# Minibinder mutations against a Chlamydia rubrerythrin family protein

Target, a rubrerythrin family protein from Chlamydia: MLRSQITTFVSYAPHWELLLKRIVASASIHSKWINTLSFLENCGAKKISASEHPTQVKKEVLKHAAEEFRHAFYLKKQISRITSEPFLNYSLESMLGGNIAKYYLHLLDLRISKVLRHRYHLNNQTLKTTAYILVTSAIEMRAFELYPIYHQILKDTNSAITIKSIILEEQEHLKEMETELSTLPYAYELLSQACAFESALCEQFINRLETSLLHTEKLLETSQ

Starting minibinder: SKLSKEEAEAFVKVFEEYLEVYVDPDEELSEDEIENIIKKLMKELGYDEDNLEALKERYRKRQ

Co-folded model of the target and the binder:
Amino acid sequence: MLRSQITTFVSYAPHWELLLKRIVASASIHSKWINTLSFLENCGAKKISASEHPTQVKKEVLKHAAEEFRHAFYLKKQISRITSEPFLNYSLESMLGGNIAKYYLHLLDLRISKVLRHRYHLNNQTLKTTAYILVTSAIEMRAFELYPIYHQILKDTNSAITIKSIILEEQEHLKEMETELSTLPYAYELLSQACAFESALCEQFINRLETSLLHTEKLLETSQ
Amino acid sequence: SKLSKEEAEAFVKVFEEYLEVYVDPDEELSEDEIENIIKKLMKELGYDEDNLEALKERYRKRQ
Repeated sequence: MLRSQITTFVSYAPHWELLLKRIVASASIHSKWINTLSFLENCGAKKISASEHPTQVKKEVLKHAAEEFRHAFYLKKQISRITSEPFLNYSLESMLGGNIAKYYLHLLDLRISKVLRHRYHLNNQTLKTTAYILVTSAIEMRAFELYPIYHQILKDTNSAITIKSIILEEQEHLKEMETELSTLPYAYELLSQACAFESALCEQFINRLETSLLHTEKLLETSQ
Repeated sequence: SKLSKEEAEAFVKVFEEYLEVYVDPDEELSEDEIENIIKKLMKELGYDEDNLEALKERYRKRQ
């Protein structure tokens, strides 16, 4: 279990618990949060699809991309359970976390790819395949932490939002990525670096969420 | 008009990181190659094609 040995994956579980309780408390904020998750799933699906070999499409890549697109759609559709406001796009105004939310996956991919190219001298084709494995592993480890915490809070608050099917598929994705990781030379070192990059980006994302919530809480306080 | 200065700067920084990974330092890109990479990243990041000229101009100003 290679991922259990990674010390560069920083847990933000206590932060998620506090933030998500505040997010779920407001339908307006919660809608933007769901839209942000939908964007990240959509962005992830597009990156998985872009990692395909041009003539040798693997069934596992198709399945993974299809599931991520379904997650993006499922989350987007659920917004109507808590608001009548249509969420027609992924503008910064319709999301939480500002620019870091929008760029998280691209920055992670580029920073991992930079190491693969400049330190390990991978050609573009091998780099693309290797980056897919590493990026996906790191984000699935984060999803494996985040989604169960969110699910428990949704249960505890009797929310109309449900994500259990997403959690089950994310657990399966994480197991599938363990198999893919086993095909890499230097898998431990590479995953360790990927998790360090992801944790630094996740910290920035959490800090931006905290700032956004503080501003909204002040607006609500002054409107009373 | 539709794209804030902050968003445009963030995009250009990501575009420059892309070039560091995929383009050799000695390689000279044509205007068409630059535009095609910008369009690719715009599509991946969800930017409207109407923003293309503003993003190209922001990149040129950093050169």

All structures and effects on binding described here were computed, and none was measured experimentally.

## The end of helix 2, near target His106

The mutation p.Glu44Ile replaced a binder glutamate that lay against target His106, hydrogen-bonded to it, and shared a backbone hydrogen bond with target Lys46. This mutant was predicted to bind far worse than the starting design. It could not be placed reliably on the target, although losing a polar partner for His106 was a plausible cause.

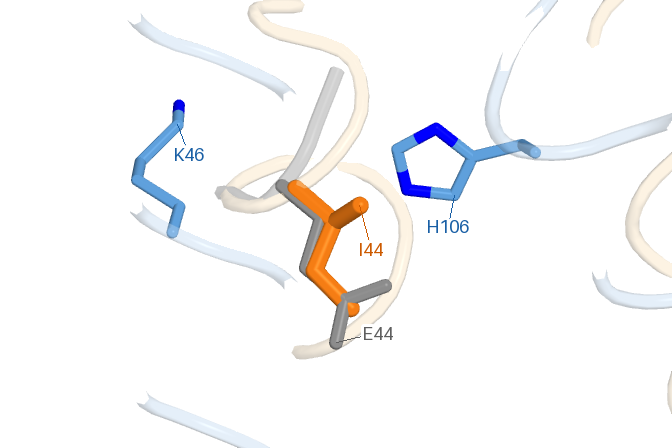
Close-up of p.Glu44Ile overlaid on the earlier pose, with the old side chain gray, the new one orange, and target Lys46 and His106 blue. These views use one predicted model apiece and draw its polar contacts as dashes; some don't hold up in repeat predictions, and the text doesn't count them.

The next mutant combined p.Leu45Phe and p.Arg58Glu. Binder Leu45 rested on target Tyr103 and His106, with a backbone hydrogen bond to Lys102, while Arg58 in helix 3 had no lasting target contact. The pair seemed about neutral for predicted binding and was not kept. Phe45 met the same rings, Glu58 stayed clear, and binder Glu44 lost its backbone bond to target Lys46. Both mutations may have been harmless, or their effects may have cancelled.

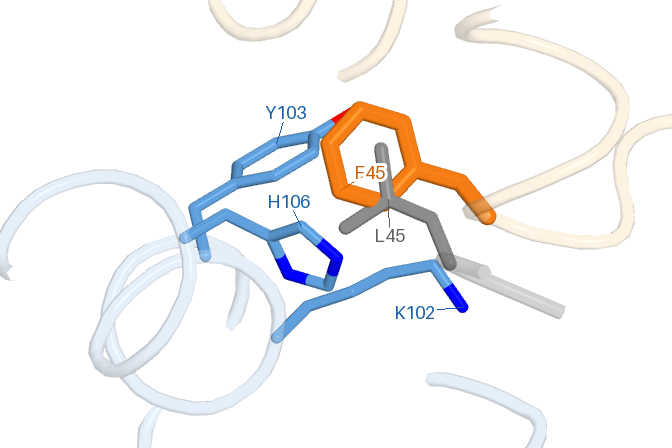
The p.Leu45Phe site with target Lys102, Tyr103 and His106.

## Along helix 1

Binder Glu6, changed by p.Glu6Pro, only grazed target Asn99 and Arg208. With proline in place, modelled binding was weaker than for the working design, still the starting sequence. Pro6 brushed Asn99 alone. Proline may have disturbed the helix, and it also removed a negative charge near Arg208.

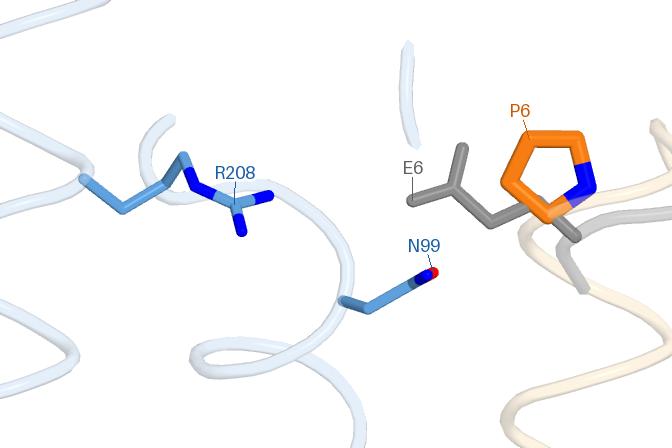
The p.Glu6Pro site with target Asn99 and Arg208.

In p.Glu20Thr, the binder gave up a glutamate that formed a salt bridge with target Lys114 and a backbone hydrogen bond with His118. The mutation weakened predicted binding. Thr20 retained the backbone bond, and binder Glu17 gained contact with target Leu110, but the salt bridge was gone, which probably explained the decline.

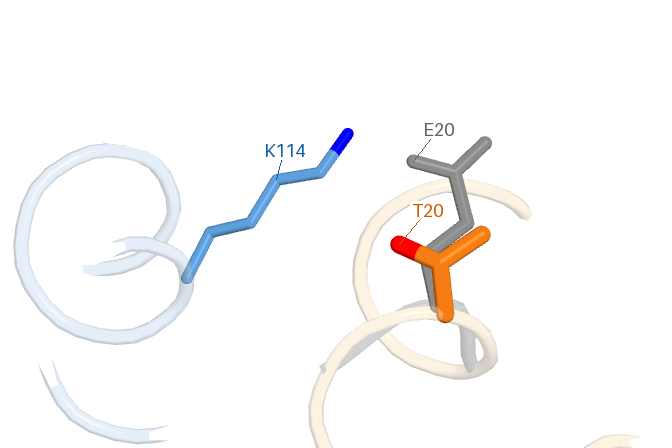
The p.Glu20Thr site beside target Lys114.

Another mutant carried p.Glu17Asp and p.Val21Tyr. Binder Glu17 paired with target Arg111, while Val21 sat against target Ser113 and Lys114 and made a backbone hydrogen bond to Arg117. This mutant was computed to bind far worse. No dependable binding arrangement emerged, so the shorter acid, the bulkier ring or both could have been responsible.

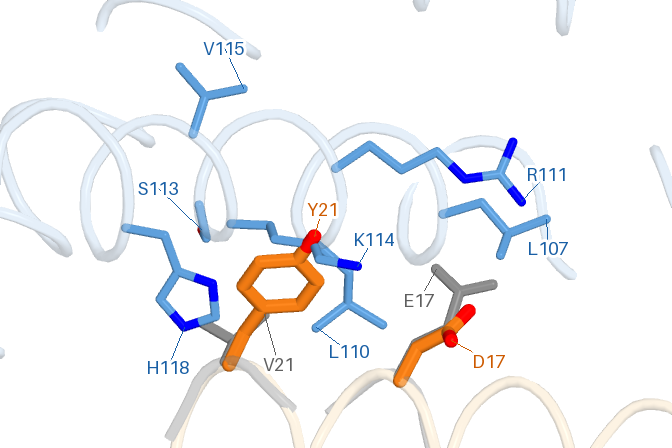
The p.Glu17Asp and p.Val21Tyr mutant overlaid on the earlier pose, near target residues including Arg111, Ser113 and Lys114.

The mutation p.Tyr18Phe removed the hydroxyl from a binder ring that leaned on target Leu110. In the predictions, it appeared to hurt binding. Phe18 still touched Leu110, so the contacts did not explain the loss.

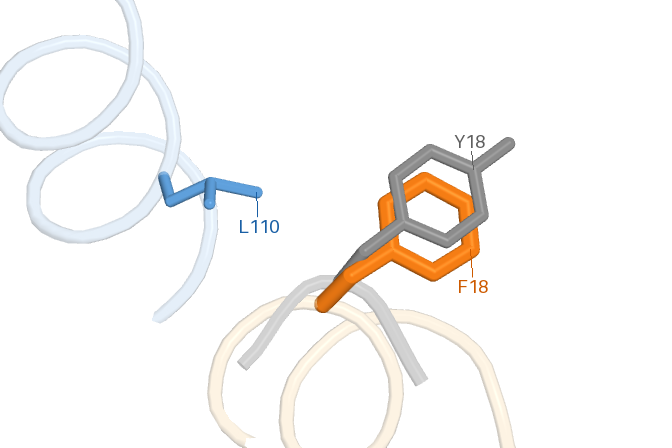
The p.Tyr18Phe site beside target Leu110.

## Around target Asn99, Lys102 and Tyr103

The mutations p.Glu7Ser and p.Tyr47Glu came together. Binder Glu7 lay against target Leu92, and the binder's loop residue Tyr47 contacted target Lys102 and Tyr103, hydrogen-bonding to the latter. With both in place, predicted binding was stronger, and this mutant became the working design.

Ser7 hydrogen-bonded to target Asn99, and Glu47 formed a salt bridge with target Lys102. The backbone bonds from binder Glu44 to target Lys46 and from binder Leu45 to target Lys102 disappeared. Removing a charge beside a leucine and placing an acid beside a lysine both made chemical sense, but neither mutation was tested alone.

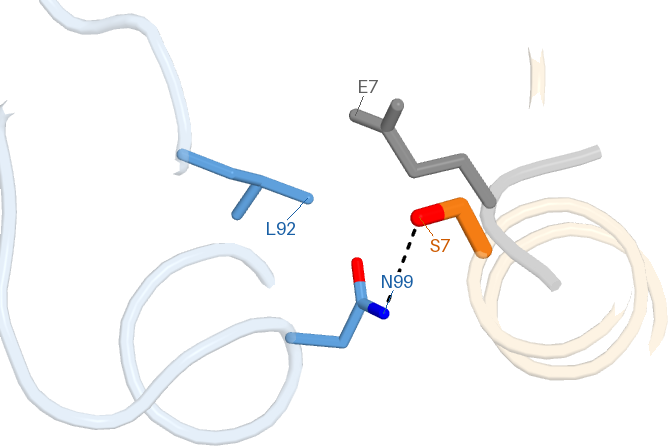
The p.Glu7Ser site with target Leu92 and Asn99.

Next came p.Ala10Gln with p.Lys13Asn. Binder Ala10 nestled against target Asn99 and Tyr103, and Lys13 sat near the similarly charged target Arg111. The pair weakened computed binding. Gln10 kept alanine's partners, Asn13 made no lasting contact, and binder Tyr22 reached target Leu127. Crowding at position 10 may have outweighed any relief of repulsion, though the effects could not be separated.

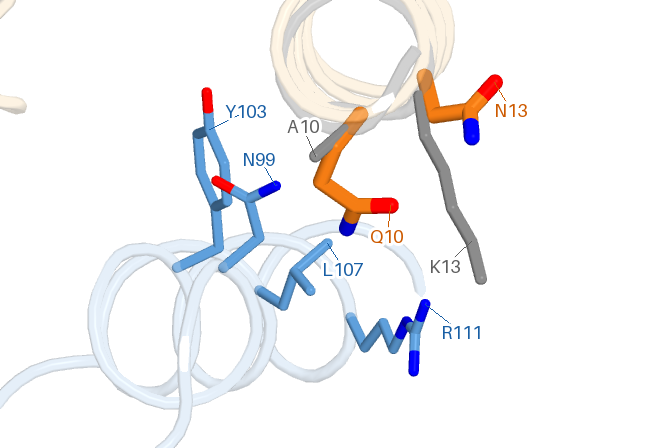
The p.Ala10Gln and p.Lys13Asn sites with target Asn99, Tyr103, Leu107 and Arg111.

The mutation p.Phe11Lys replaced a binder ring that only skimmed target Tyr103. This mutant was expected to bind worse than the working design. Lys11 also skimmed Tyr103, and binder Glu47 gained a hydrogen bond to that residue. The contacts offered little explanation, although phenylalanine may have supported the binder's own fold.

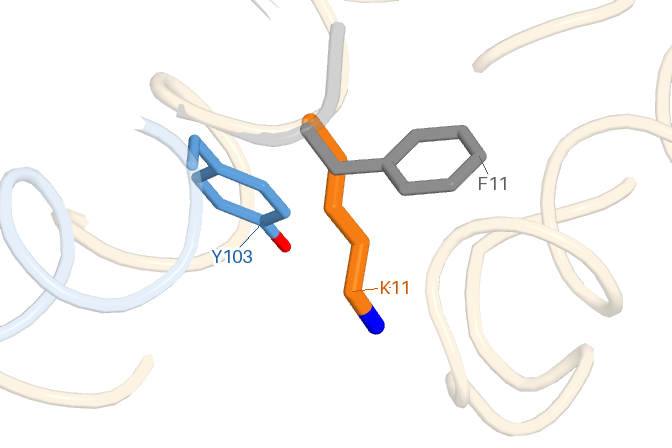
The p.Phe11Lys site beside target Tyr103.

In p.Ser7Trp, a large ring replaced the binder serine that hydrogen-bonded to target Asn99. The change seemed to hurt modelled binding badly. Trp7 spread across target Leu92, Asn99 and Lys102 without that bond, while binder Glu47 exchanged its Lys102 salt bridge for a hydrogen bond to target Tyr103. The added bulk probably disrupted polar pairings worth more than the extra packing.

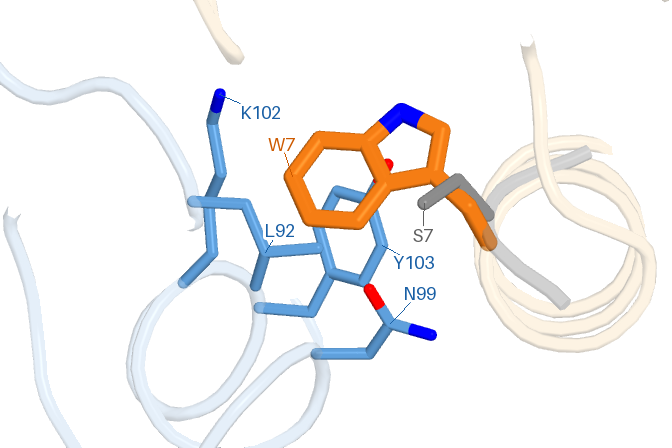
The p.Ser7Trp site with target Leu92, Asn99, Lys102 and Tyr103.

The mutant with p.Ser7Asn and p.Tyr18Ile altered the same serine and the binder tyrosine resting on target Leu110. With these in place, predicted binding was far weaker than for the working design. Asn7 still hydrogen-bonded to Asn99 and Ile18 still met Leu110, so the contacts revealed neither the cause nor which mutation mattered more.

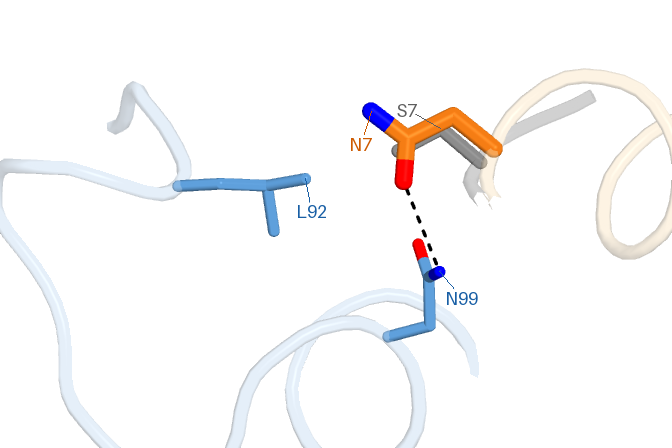
The p.Ser7Asn site with target Leu92 and Asn99.

## The hydrophobic face from target Tyr103 to Leu110

The mutations p.Val14Leu and p.Glu17Trp enlarged two binder residues. Val14 fitted against target Tyr103 and Leu107, and Glu17 held the salt bridge to target Arg111. Together they greatly weakened predicted binding. Leu14 shifted to target His106 and Leu110, Trp17 covered Leu107, Leu110 and Arg111, and binder Val21 lost contact with Leu110. The missing salt bridge and the rearranged packing were both plausible causes.

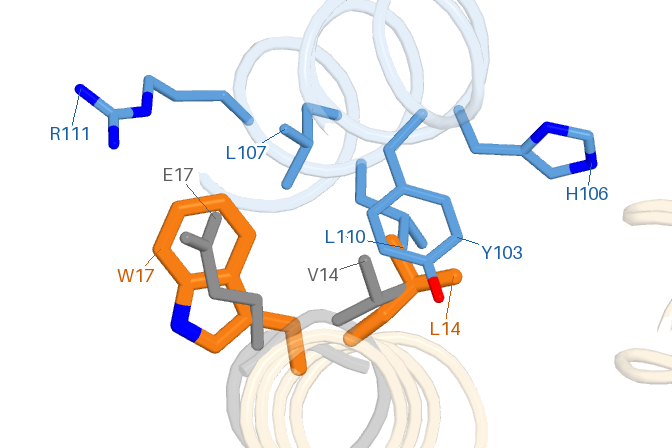
The p.Val14Leu and p.Glu17Trp sites with target Tyr103, His106, Leu107, Leu110 and Arg111.

Then p.Leu45Phe was tried alone, at the binder leucine touching target Tyr103 and His106. This mutant was predicted to bind better and became the working design, retaining Ser7 and Glu47. Phe45 had the same partners, and its flat ring probably fitted their aromatic surfaces more fully. The earlier neutral mutant had included p.Arg58Glu and lacked Ser7 and Glu47, and either difference could have hidden the benefit.

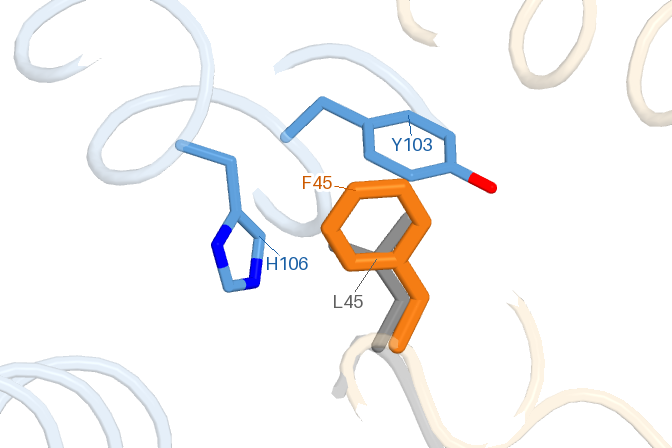
The p.Leu45Phe site with target Tyr103 and His106.

The mutation p.Val14Lys changed the binder valine lying against target Tyr103 and Leu107. It appeared to damage computed binding severely. The mutant had no reliable position on the target, plausibly because a long, charged side chain was costly to bury against this nonpolar patch.

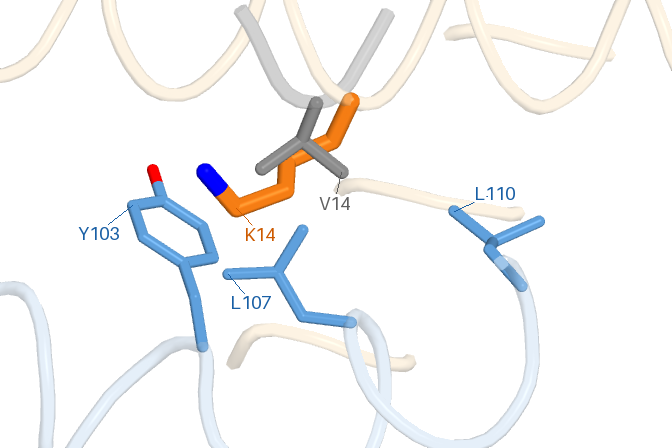
The p.Val14Lys mutant overlaid on the earlier pose, with target Tyr103, Leu107 and Leu110.

## The acids of helix 1 and positions outside the interface

One mutant joined p.Glu20Asp to p.Lys61Arg. Binder Glu20 had its salt bridge to target Lys114 and backbone bond to His118, whereas Lys61 in helix 3 had no regular target partner. With both in place, modelled binding was far weaker than for the working design. Yet Asp20 kept both interactions and also pressed against Lys114, while Arg61 stayed clear. Hydrogen bonds even appeared from binder Glu44, Phe45 (a backbone bond) and Glu47 to target His106, Lys102 and Tyr103, respectively. These contacts did not account for the drop.

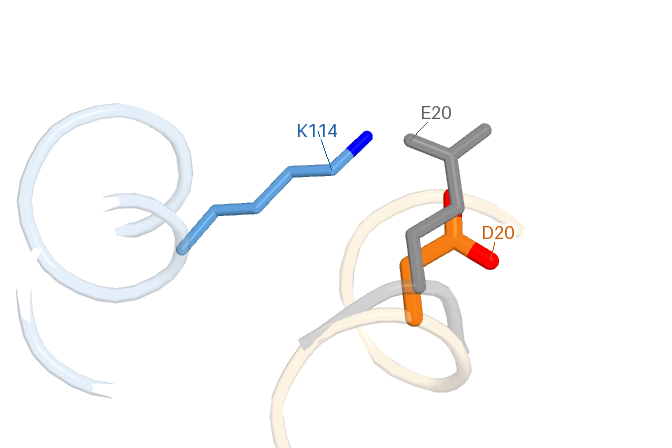
The p.Glu20Asp site beside target Lys114.

On its own, p.Glu17Asp shortened the binder acid paired with target Arg111. The mutation sharply weakened predicted binding. Asp17 touched target Leu110 and made no salt bridge, while binder Glu20 gained packing against target Lys114. Aspartate was probably too short to reach Arg111, which might also have sufficed to explain the earlier mutant containing p.Val21Tyr.

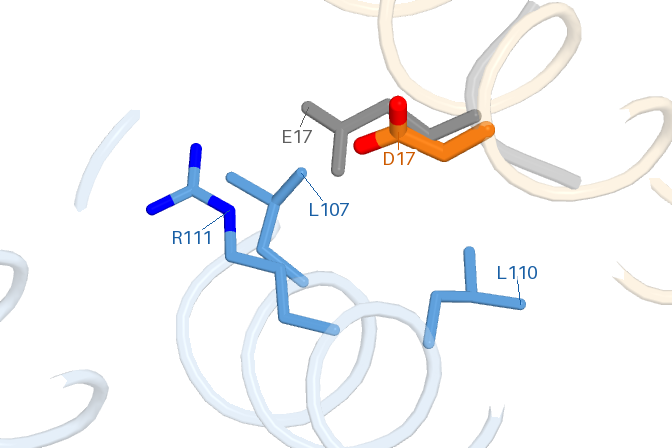
The p.Glu17Asp site with target Leu107, Leu110 and Arg111.

The mutation p.Met42Leu altered a residue in binder helix 2 that had no consistent target contact. This mutant was expected to bind about as well as the working design and was not kept. Leu42 also stayed off the target, consistent with a tolerated hydrophobic swap, although binder Phe45 gained a backbone hydrogen bond to target Lys102.

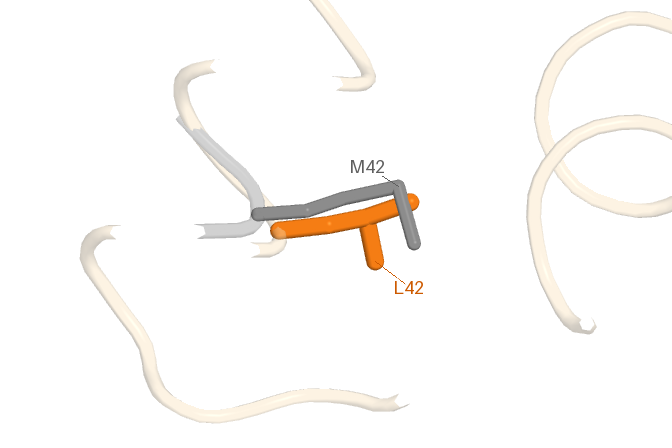
The p.Met42Leu site, with no target residue close enough to be drawn.

The pairing of p.Leu19Ile with p.Glu20Asp changed a binder leucine without a regular target partner and the glutamate linked to target Lys114 and His118. It seemed to hurt predicted binding. Ile19 remained out of contact and Asp20 kept both links, leaving no obvious explanation. Both mutants containing Asp20 fared worse, suggesting that glutamate's length mattered, but that mutation was never isolated.

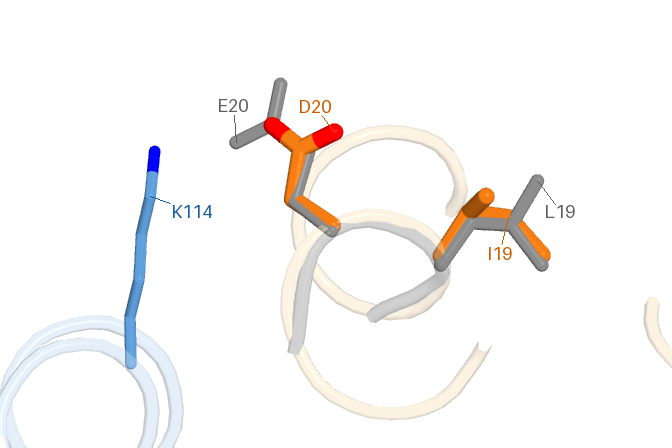
The p.Leu19Ile and p.Glu20Asp sites with target Lys114.

## The whole interface

The best design carried p.Glu7Ser, p.Leu45Phe and p.Tyr47Glu. Its interface was modelled with confidence, and it was predicted to bind far better than the starting design.

Final minibinder: SKLSKESAEAFVKVFEEYLEVYVDPDEELSEDEIENIIKKLMKEFGEDEDNLEALKERYRKRQ

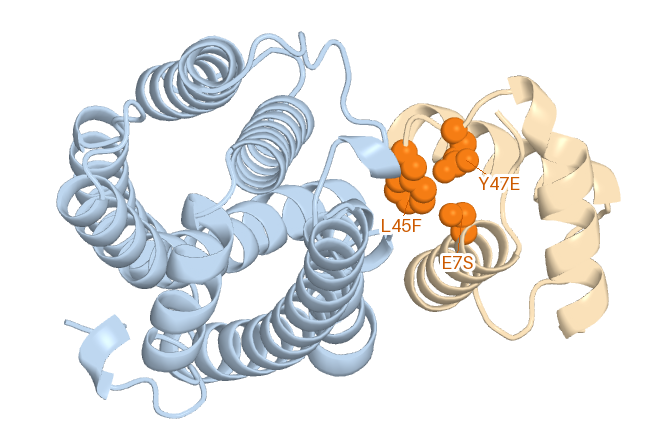
The final complex, with the target pale blue, the binder pale orange, and side chains that differ from the start as orange spheres.

The predictions favored a closely fitted hydrophobic center bordered by acids facing the target's basic residues. In that center, binder Ala10 met target Asn99 and Tyr103, Val14 met Tyr103 and Leu107, Tyr18 met Leu110, and Val21 met Leu110, Ser113 and Lys114. Compact side chains appeared to suit positions 10, 14 and 21, although much of that evidence came from double mutants. Tyrosine was preferred to phenylalanine at 18. At 45, phenylalanine was preferred against target Tyr103 and His106 in the design carrying Ser7 and Glu47.

Around the center, the predictions favored glutamate at binder positions 17 and 20, reaching target Arg111 and Lys114. They also favored a small, polar Ser7 at target Asn99 together with Glu47 at target Lys102. In the final model, binder Glu6 and Glu44 formed further salt bridges with target Arg208 and Lys47, respectively.

The changes to avoid, on these predictions, were proline at binder position 6, bulk at 7, lysine at 11 or 14, isoleucine at 44, and shortening or removing the acids at 17 and 20, with the case against shortening clearest at 17.